A methionine near the C-terminus of the target, a DUF2325 domain-containing protein from an unclassified Nitratiruptor, lay where side chains from the first and fourth helices of a 77-residue minibinder converged. Around it, the site mixed further nonpolar residues with acidic side chains and exposed backbone. All structures and binding outcomes described here were predicted by computation, and none was measured.

Target sequence: MGVLLIGADKIKHIKSTLYEMGATKVVHFDCRKKNFHKKIPSDIDMVIFITEYLAHSKMESFKKEAKKRNILTVYSKYNKNELIKKIQTVMRM

Starting binder sequence: NKEKRERAERIALHFLIARKAKALGLDLKKVEEKAFEAKEKGKSLDELLEMFAKATGIDAEAFRKEAKALTEHILSQ

Co-folded model of the target and the binder:
Amino acid sequence: MGVLLIGADKIKHIKSTLYEMGATKVVHFDCRKKNFHKKIPSDIDMVIFITEYLAHSKMESFKKEAKKRNILTVYSKYNKNELIKKIQTVMRM
Amino acid sequence: NKEKRERAERIALHFLIARKAKALGLDLKKVEEKAFEAKEKGKSLDELLEMFAKATGIDAEAFRKEAKALTEHILSQ
């Protein structure tokens, strides 16, 4: 299961949590650089937006791309326990 | 949509493998590494399910039903 994290800069604990939940690949786009133009990689099954420090315009661009490609999206604060709760809510567990 | 279903199947299967590995006291890093290696070798999701069931002794039919149920739940999102 491929996961794309968008936002934040220090995500080591978040990556560890995602691997514990079954991710086999985690890609991180911090999106702090001016003129960031990357697309969602082809092997991504889920996109997670870390919303606290993510510019709205960059989030909307990736949100639109994920919707067009039918990729599941999750929105979370920069917090391990909230991330787990948000993923569990989407999975209805 | 075939792609949407395949993504949901990957999410469901990998999530359940992680949960079952933890419940069985397995080394999750090794389990996930083997799952990644199987994908790189072109193994199907059904083949991965069977490999895990065989290696752990869990009931493959029951596991397949559980994976199917979670897949349908994810697709309802």
């Amino acid at each position: 299961m491929g996961v794309l994290l968008i936002g934040a800069d220090k995500i080591k604990h978040i990556k560890s949590t995602l691997y514990e939940m079954g991710a086999t690949k985690v890609v991180h786009f911090d999106c702090r650089k001016k003129n960031f133009h990357k697309k969602i990689p082809s092997d991504i099954d889920m996109v997670i937006f870390i919303t606290e420090y993510l510019a709205h315009s960059k989030m909307e661009s990736f949100k639109k791309e994920a919707k067009k490609r039918n990729i599941l999206t999750v929105y979370s604060k920069y917090n391990k326990n909230e991330l787990i709760k948000k993923i569990q809510t989407v999975m209805r567990m | 949509n075939k792609e949407k279903r395949e993504r949901a199947e990957r999410i469901a299967l990998h999530f359940l493998i992680a949960r079952k590995a933890k419940a069985l006291g397995l080394d999750l890093k090794k389990v996930e590494e083997k799952a990644f290696e199987a994908k790189e070798k072109g193994k199907s999701l059904d083949e991965l399910l069977e490999m895990f069931a065989k290696a752990t002794g869990i009931d493959a039919e029951a596991f397949r039903k559980e994976a199917k149920a979670l897949t349908e739940h994810i697709l309802s999102q």

In the starting model, binder residues Ile11, Phe15, Leu70, His73 and Ile74 surrounded that methionine, Met91. Along helix 1, the binder's Arg7 hydrogen-bonded to the backbone of target Ile44 and Arg69, and its Arg10 formed a salt bridge with target Asp45. Helix 2 placed Leu28 against target Glu20. Each trial applied one or two substitutions to the best design so far, termed the baseline, and was judged against it.

In the first trial, the helix 4 substitution His73→Tyr was predicted to weaken binding greatly. The histidine had rested against target Met91 and Arg92 and hydrogen-bonded to the Arg92 backbone. The longer tyrosine may have been unable to reproduce that geometry, although the variant could not be placed reliably on the target. The starting design remained the baseline.

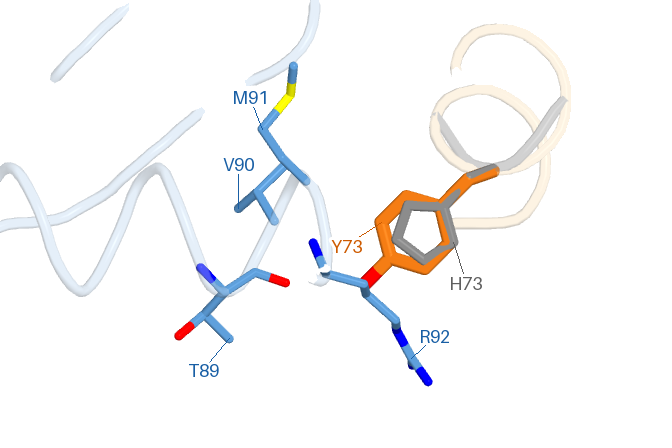
Binder His73→Tyr, overlaid on the baseline pose near target Met91 and Arg92, with the old side chain gray, the new one orange and target residues blue. Only one of the repeated predictions is pictured each time, with dashes for its possible hydrogen bonds; the text follows the consensus of the predictions, so the two can differ.

With Glu32→Tyr in helix 2 and Ile74→Ser in helix 4, the complex was expected to form far less readily, and neither was kept. Binder Glu32 had only grazed target Tyr19, Gly22 and Ala23, whereas Ile74 had lain against Met91. A small polar serine would plausibly cover that methionine poorly, but the variant had no dependable modelled arrangement, and the two effects could not be separated.

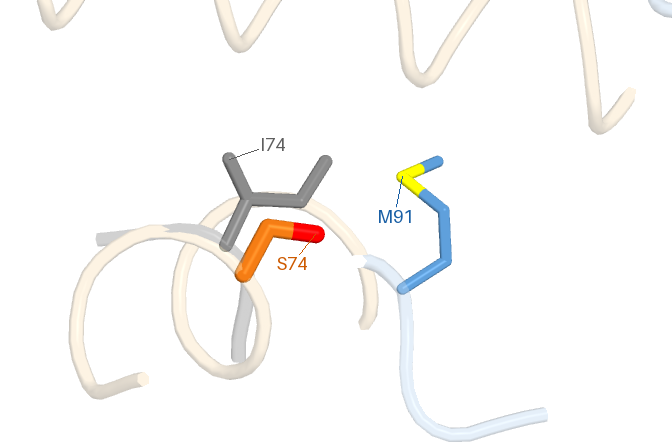
Binder Ile74→Ser, overlaid on the baseline pose beside target Met91.

The computed verdict on Phe15→Ile, in helix 1, was sharply reduced binding. The phenylalanine ring had contacted target Met91 and Met93, and without it the binder's position became uncertain. Aromatic rings associate well with methionine sulfur, and the shorter, branched isoleucine probably offered a poor replacement for that surface. The substitution was discarded.

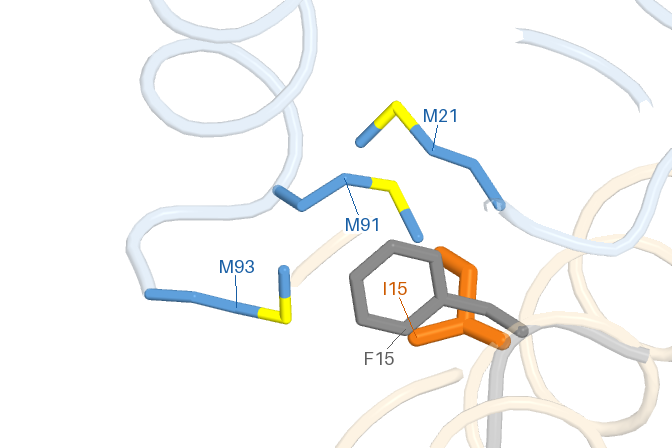
Binder Phe15→Ile, overlaid on the baseline pose among target Met21, Met91 and Met93.

For Glu32→Arg, in helix 2, the binding prediction was strongly favorable. Where glutamate had scarcely reached the target, arginine lay against its Tyr19 and Thr24. The gain may have come from this closer fit, from removing a negative charge in the neighborhood of target Glu20, or from both. This variant became the baseline.

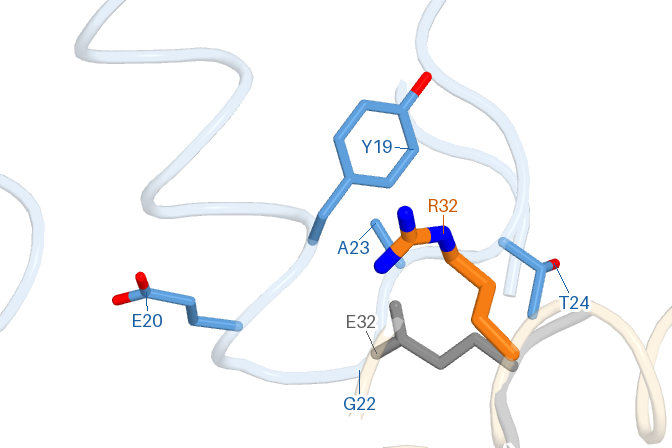
Binder Glu32→Arg with target Tyr19, Glu20, Gly22, Ala23 and Thr24.

On helix 1, Phe15→Tyr strengthened predicted binding and was carried forward. In the current baseline the phenylalanine touched target Met21 and Met91, and tyrosine met the same residues. The substitution preserved the aromatic ring while adding a hydroxyl group, but the contacts did not explain why it was preferred.

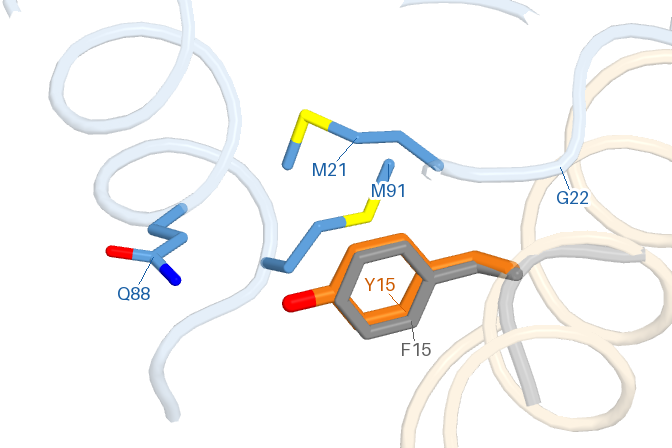
Binder Phe15→Tyr with target Met21, Gly22, Gln88 and Met91.

When the binder underwent Arg32→Met, its complex was predicted to form about as readily as before, so arginine stayed. Methionine touched target Gly22 in place of Tyr19 and Thr24. Elsewhere, binder His14 gained a hydrogen bond to the backbone of target Met1, binder Lys22 a salt bridge with Glu20, and binder Phe36 a contact with Thr24. A positive charge at position 32 thus appeared dispensable, although these additions may have offset a loss.

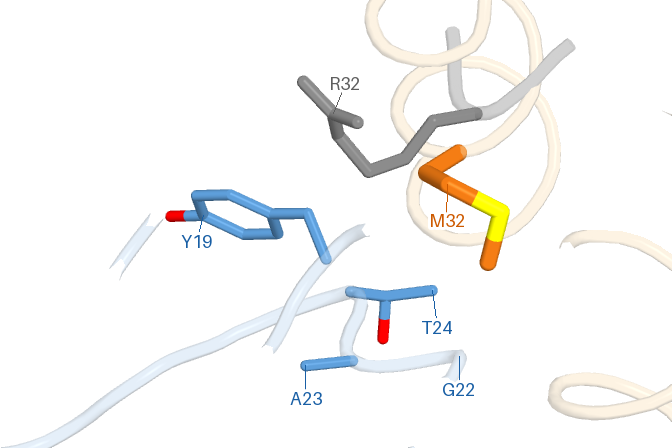
Binder Arg32→Met with target Tyr19, Gly22, Ala23 and Thr24.

The verdict on Lys4→Gln in helix 1, paired with Phe36→Ile in helix 2, was improved binding in the model, and both entered the baseline. Glutamine kept the lysine's contact with target Asn70, while isoleucine reached target Thr24 from a position that had lacked a stable partner. Binder His14 lost contact with Thr24, as did Tyr15 with target Met21. A better fit at Thr24 or less positive charge near target Arg69 could have helped, but neither substitution was tested alone.

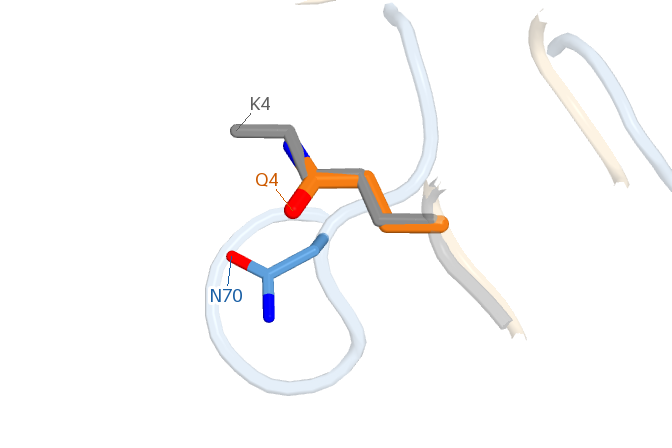
Binder Lys4→Gln beside target Asn70.

For the helix 1 pair Arg7→Asn and Tyr15→Ile, the predicted effect on binding was strongly unfavorable, and the baseline stood. Arginine had stretched across target Asp45 and Ile71 and hydrogen-bonded to the Arg69 backbone; the shorter asparagine bonded to the Asn70 backbone instead. Isoleucine still touched target Met91. New hydrogen bonds joined binder Asn1 to Asn70 and binder His73 to the backbone of target Thr89, while binder His14 left Gly22. Either substitution could have been responsible, particularly as isoleucine had already fared badly at position 15.

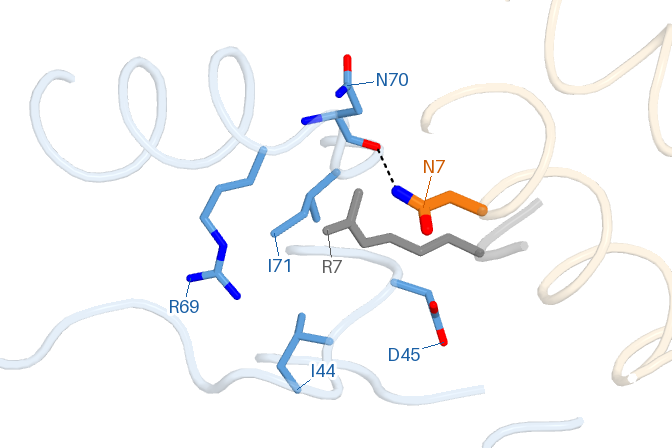
Binder Arg7→Asn with target Asp45, Arg69, Asn70 and Ile71.

Together, Ile36→Leu in helix 2 and Ala69→Arg in helix 4 left modelled binding essentially as it was. Leucine met target Thr24 as isoleucine had, and arginine settled against target Met93, which alanine had only brushed. The conservative exchange and the added contact brought no evident net benefit, and neither substitution was retained.

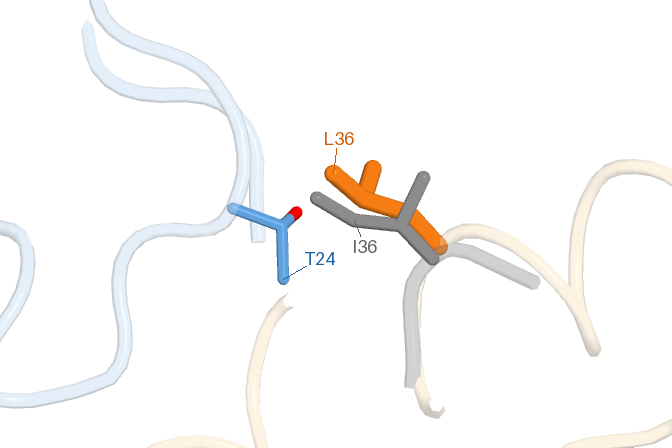
Binder Ile36→Leu beside target Thr24.

After Ala18→Trp in helix 1, the complex was expected to form less readily. Alanine had sat against target Met21, and tryptophan kept that contact while also touching Glu20 and hydrogen-bonding to its backbone. However, binder Leu28 lost target Glu20, and binder Arg32 lost Thr24. The bulky indole seemed to gain its contacts at the expense of helix 2, and alanine was kept.

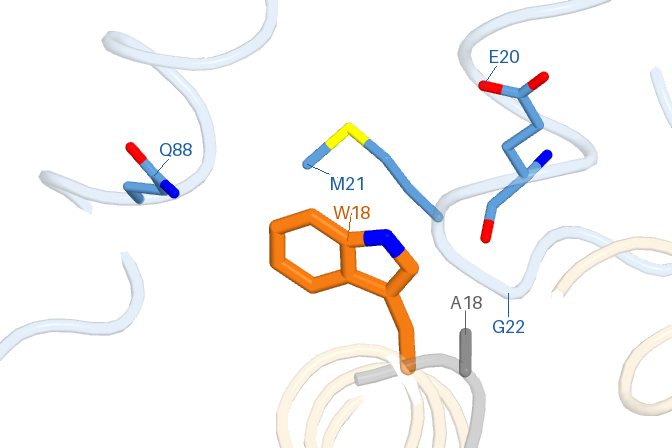
Binder Ala18→Trp with target Glu20, Met21, Gly22 and Gln88.

The predicted verdict on Arg10→Glu, also in helix 1, was roughly unchanged binding. The charge reversal replaced a salt bridge to target Asp45 with a close approach of like charges, though glutamate still lay against Asp45 and also touched target Met1. The salt bridge may have contributed little, as is common for ion pairs near solvent, or the added contact may have compensated. The baseline retained Arg10.

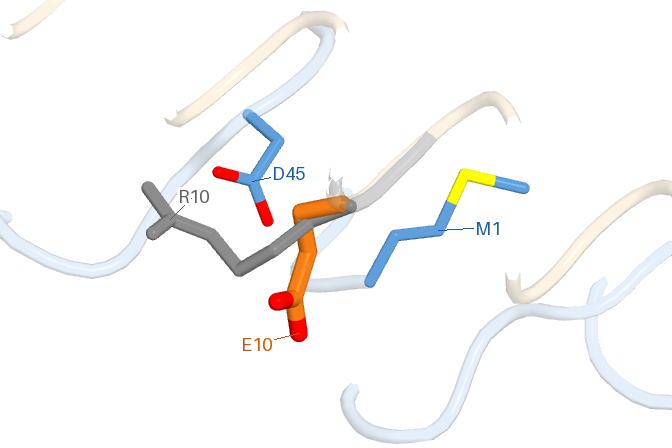
Binder Arg10→Glu with target Met1 and Asp45.

In the case of Leu28→Asn, in helix 2, the binding prediction was neutral. Leucine had leaned on target Glu20, whereas asparagine made only glancing contact with Tyr19 and Glu20. This suggested that nonpolar packing here added little to the interface. The baseline was unaltered.

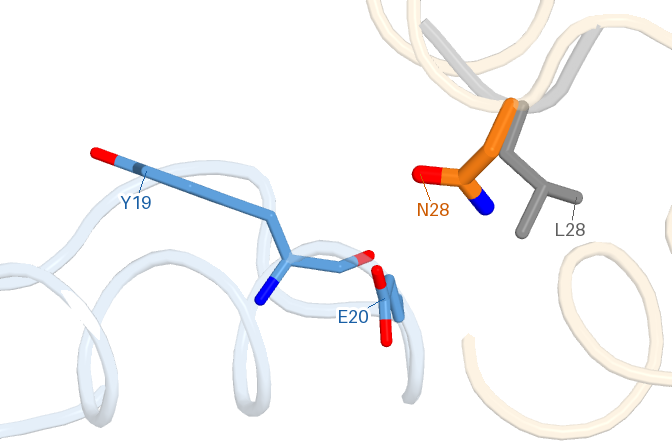
Binder Leu28→Asn with target Tyr19 and Glu20.

One helical turn along, Arg32→Tyr weakened predicted binding and was set aside. Tyrosine maintained the contacts with target Tyr19 and Thr24, added Gly22, and hydrogen-bonded to the backbone of Tyr19 and Gly22. Binder Tyr15 and Gln77 also gained target Met21 and Leu72, respectively, but binder His14 parted from Met1 and Ile36 from Thr24. The rigid ring may have disturbed neighboring contacts that a flexible chain could accommodate.

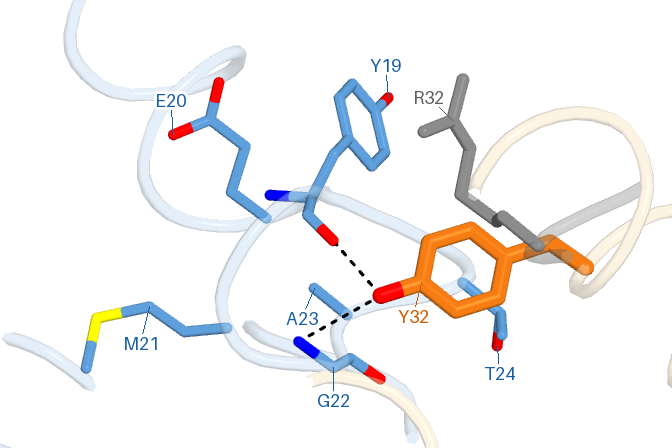
Binder Arg32→Tyr with the target segment from Tyr19 to Thr24.

With Leu28→Glu, the complex was computed to form about as readily as that of the baseline. Glutamate lay against target Tyr19 as well as Glu20, while binder His14 picked up target Thr24 and Tyr15 regained Met21. Position 28 had therefore tolerated nonpolar, neutral polar and acidic side chains, even beside an acidic target residue. Leucine was left in place.

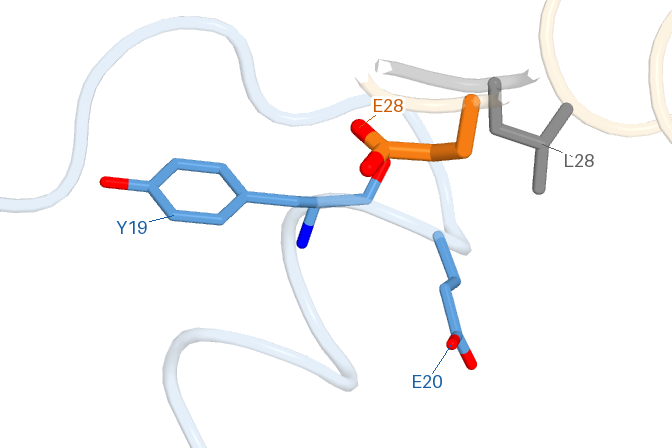
Binder Leu28→Glu with target Tyr19 and Glu20.

The verdict on Ala69→Asp, in helix 4, was no appreciable change in predicted binding. Like arginine before it, aspartate made fuller contact with target Met93 than alanine did. The similar results with opposite charges suggested a peripheral position with little preference, and the substitution was not adopted.

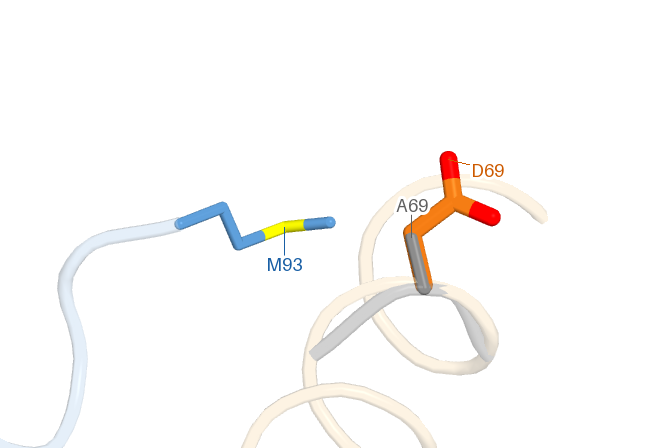
Binder Ala69→Asp beside target Met93.

For Arg7→Leu, in helix 1, the computed effect on binding was strongly unfavorable, and arginine was retained. Leucine preserved the contacts with target Asp45 and Ile71, but its side chain could not hydrogen-bond to the Arg69 backbone. Binder Tyr15 gained target Met21, and binder His14 lost Gly22. Packing alone therefore seemed insufficient at position 7, where arginine probably mattered for its long reach to the backbone, its positive charge near Asp45, or both.

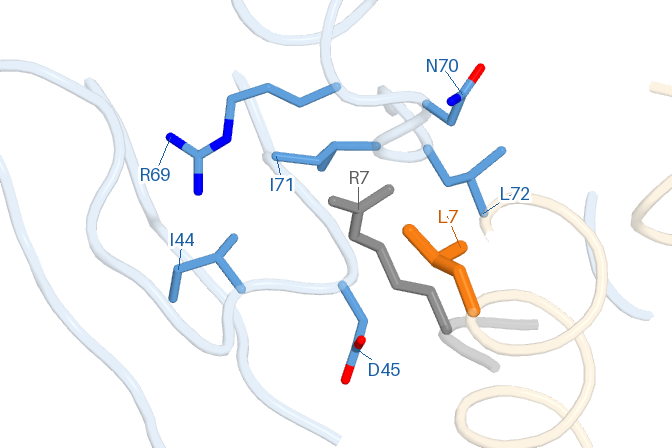
Binder Arg7→Leu with target Ile44, Asp45, Arg69 and Ile71.

The best design overall was the one established in the seventh trial. It carried Lys4→Gln, Phe15→Tyr, Glu32→Arg and Phe36→Ile, had a confidently modelled interface, and was predicted to bind far better than the starting design.

Final binder sequence: NKEQRERAERIALHYLIARKAKALGLDLKKVREKAIEAKEKGKSLDELLEMFAKATGIDAEAFRKEAKALTEHILSQ

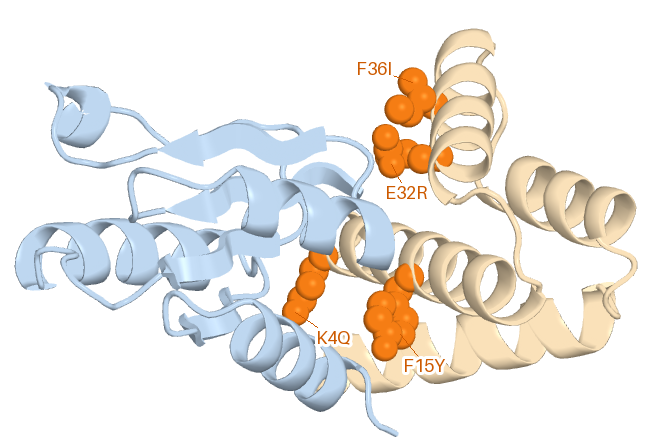
The whole final complex, with the target pale blue, the binder pale orange and the side chains that differ from the start shown as orange spheres.

Taken together, the predictions favored a binder that enclosed target Met91 with nonpolar and aromatic side chains. Binder position 15 did best with an aromatic ring, tyrosine more than phenylalanine, and position 73 with a histidine that reached the target backbone. Ile11, Leu70 and Ile74 completed this part of the binder, although the first two were never varied and the third only alongside another substitution. Beside target Asp45 and Arg69, the models favored arginine at binder position 7, combining length, charge and hydrogen bonding.

Facing the target segment from Tyr19 to Thr24, the predictions favored a long, flexible, non-acidic residue at binder position 32, either arginine or methionine, and the small alanine over tryptophan at position 18. Gln4 and Ile36 were favored as a pair, while positions 10, 28 and 69 accepted every replacement tried. The choices to avoid, on this evidence, were leucine at 7, isoleucine at 15, tryptophan at 18, glutamate or tyrosine at 32, and tyrosine at 73. At positions 18 and 32 especially, the predictions favored side chains that left their neighbors' contacts intact over large rings that made more contacts of their own.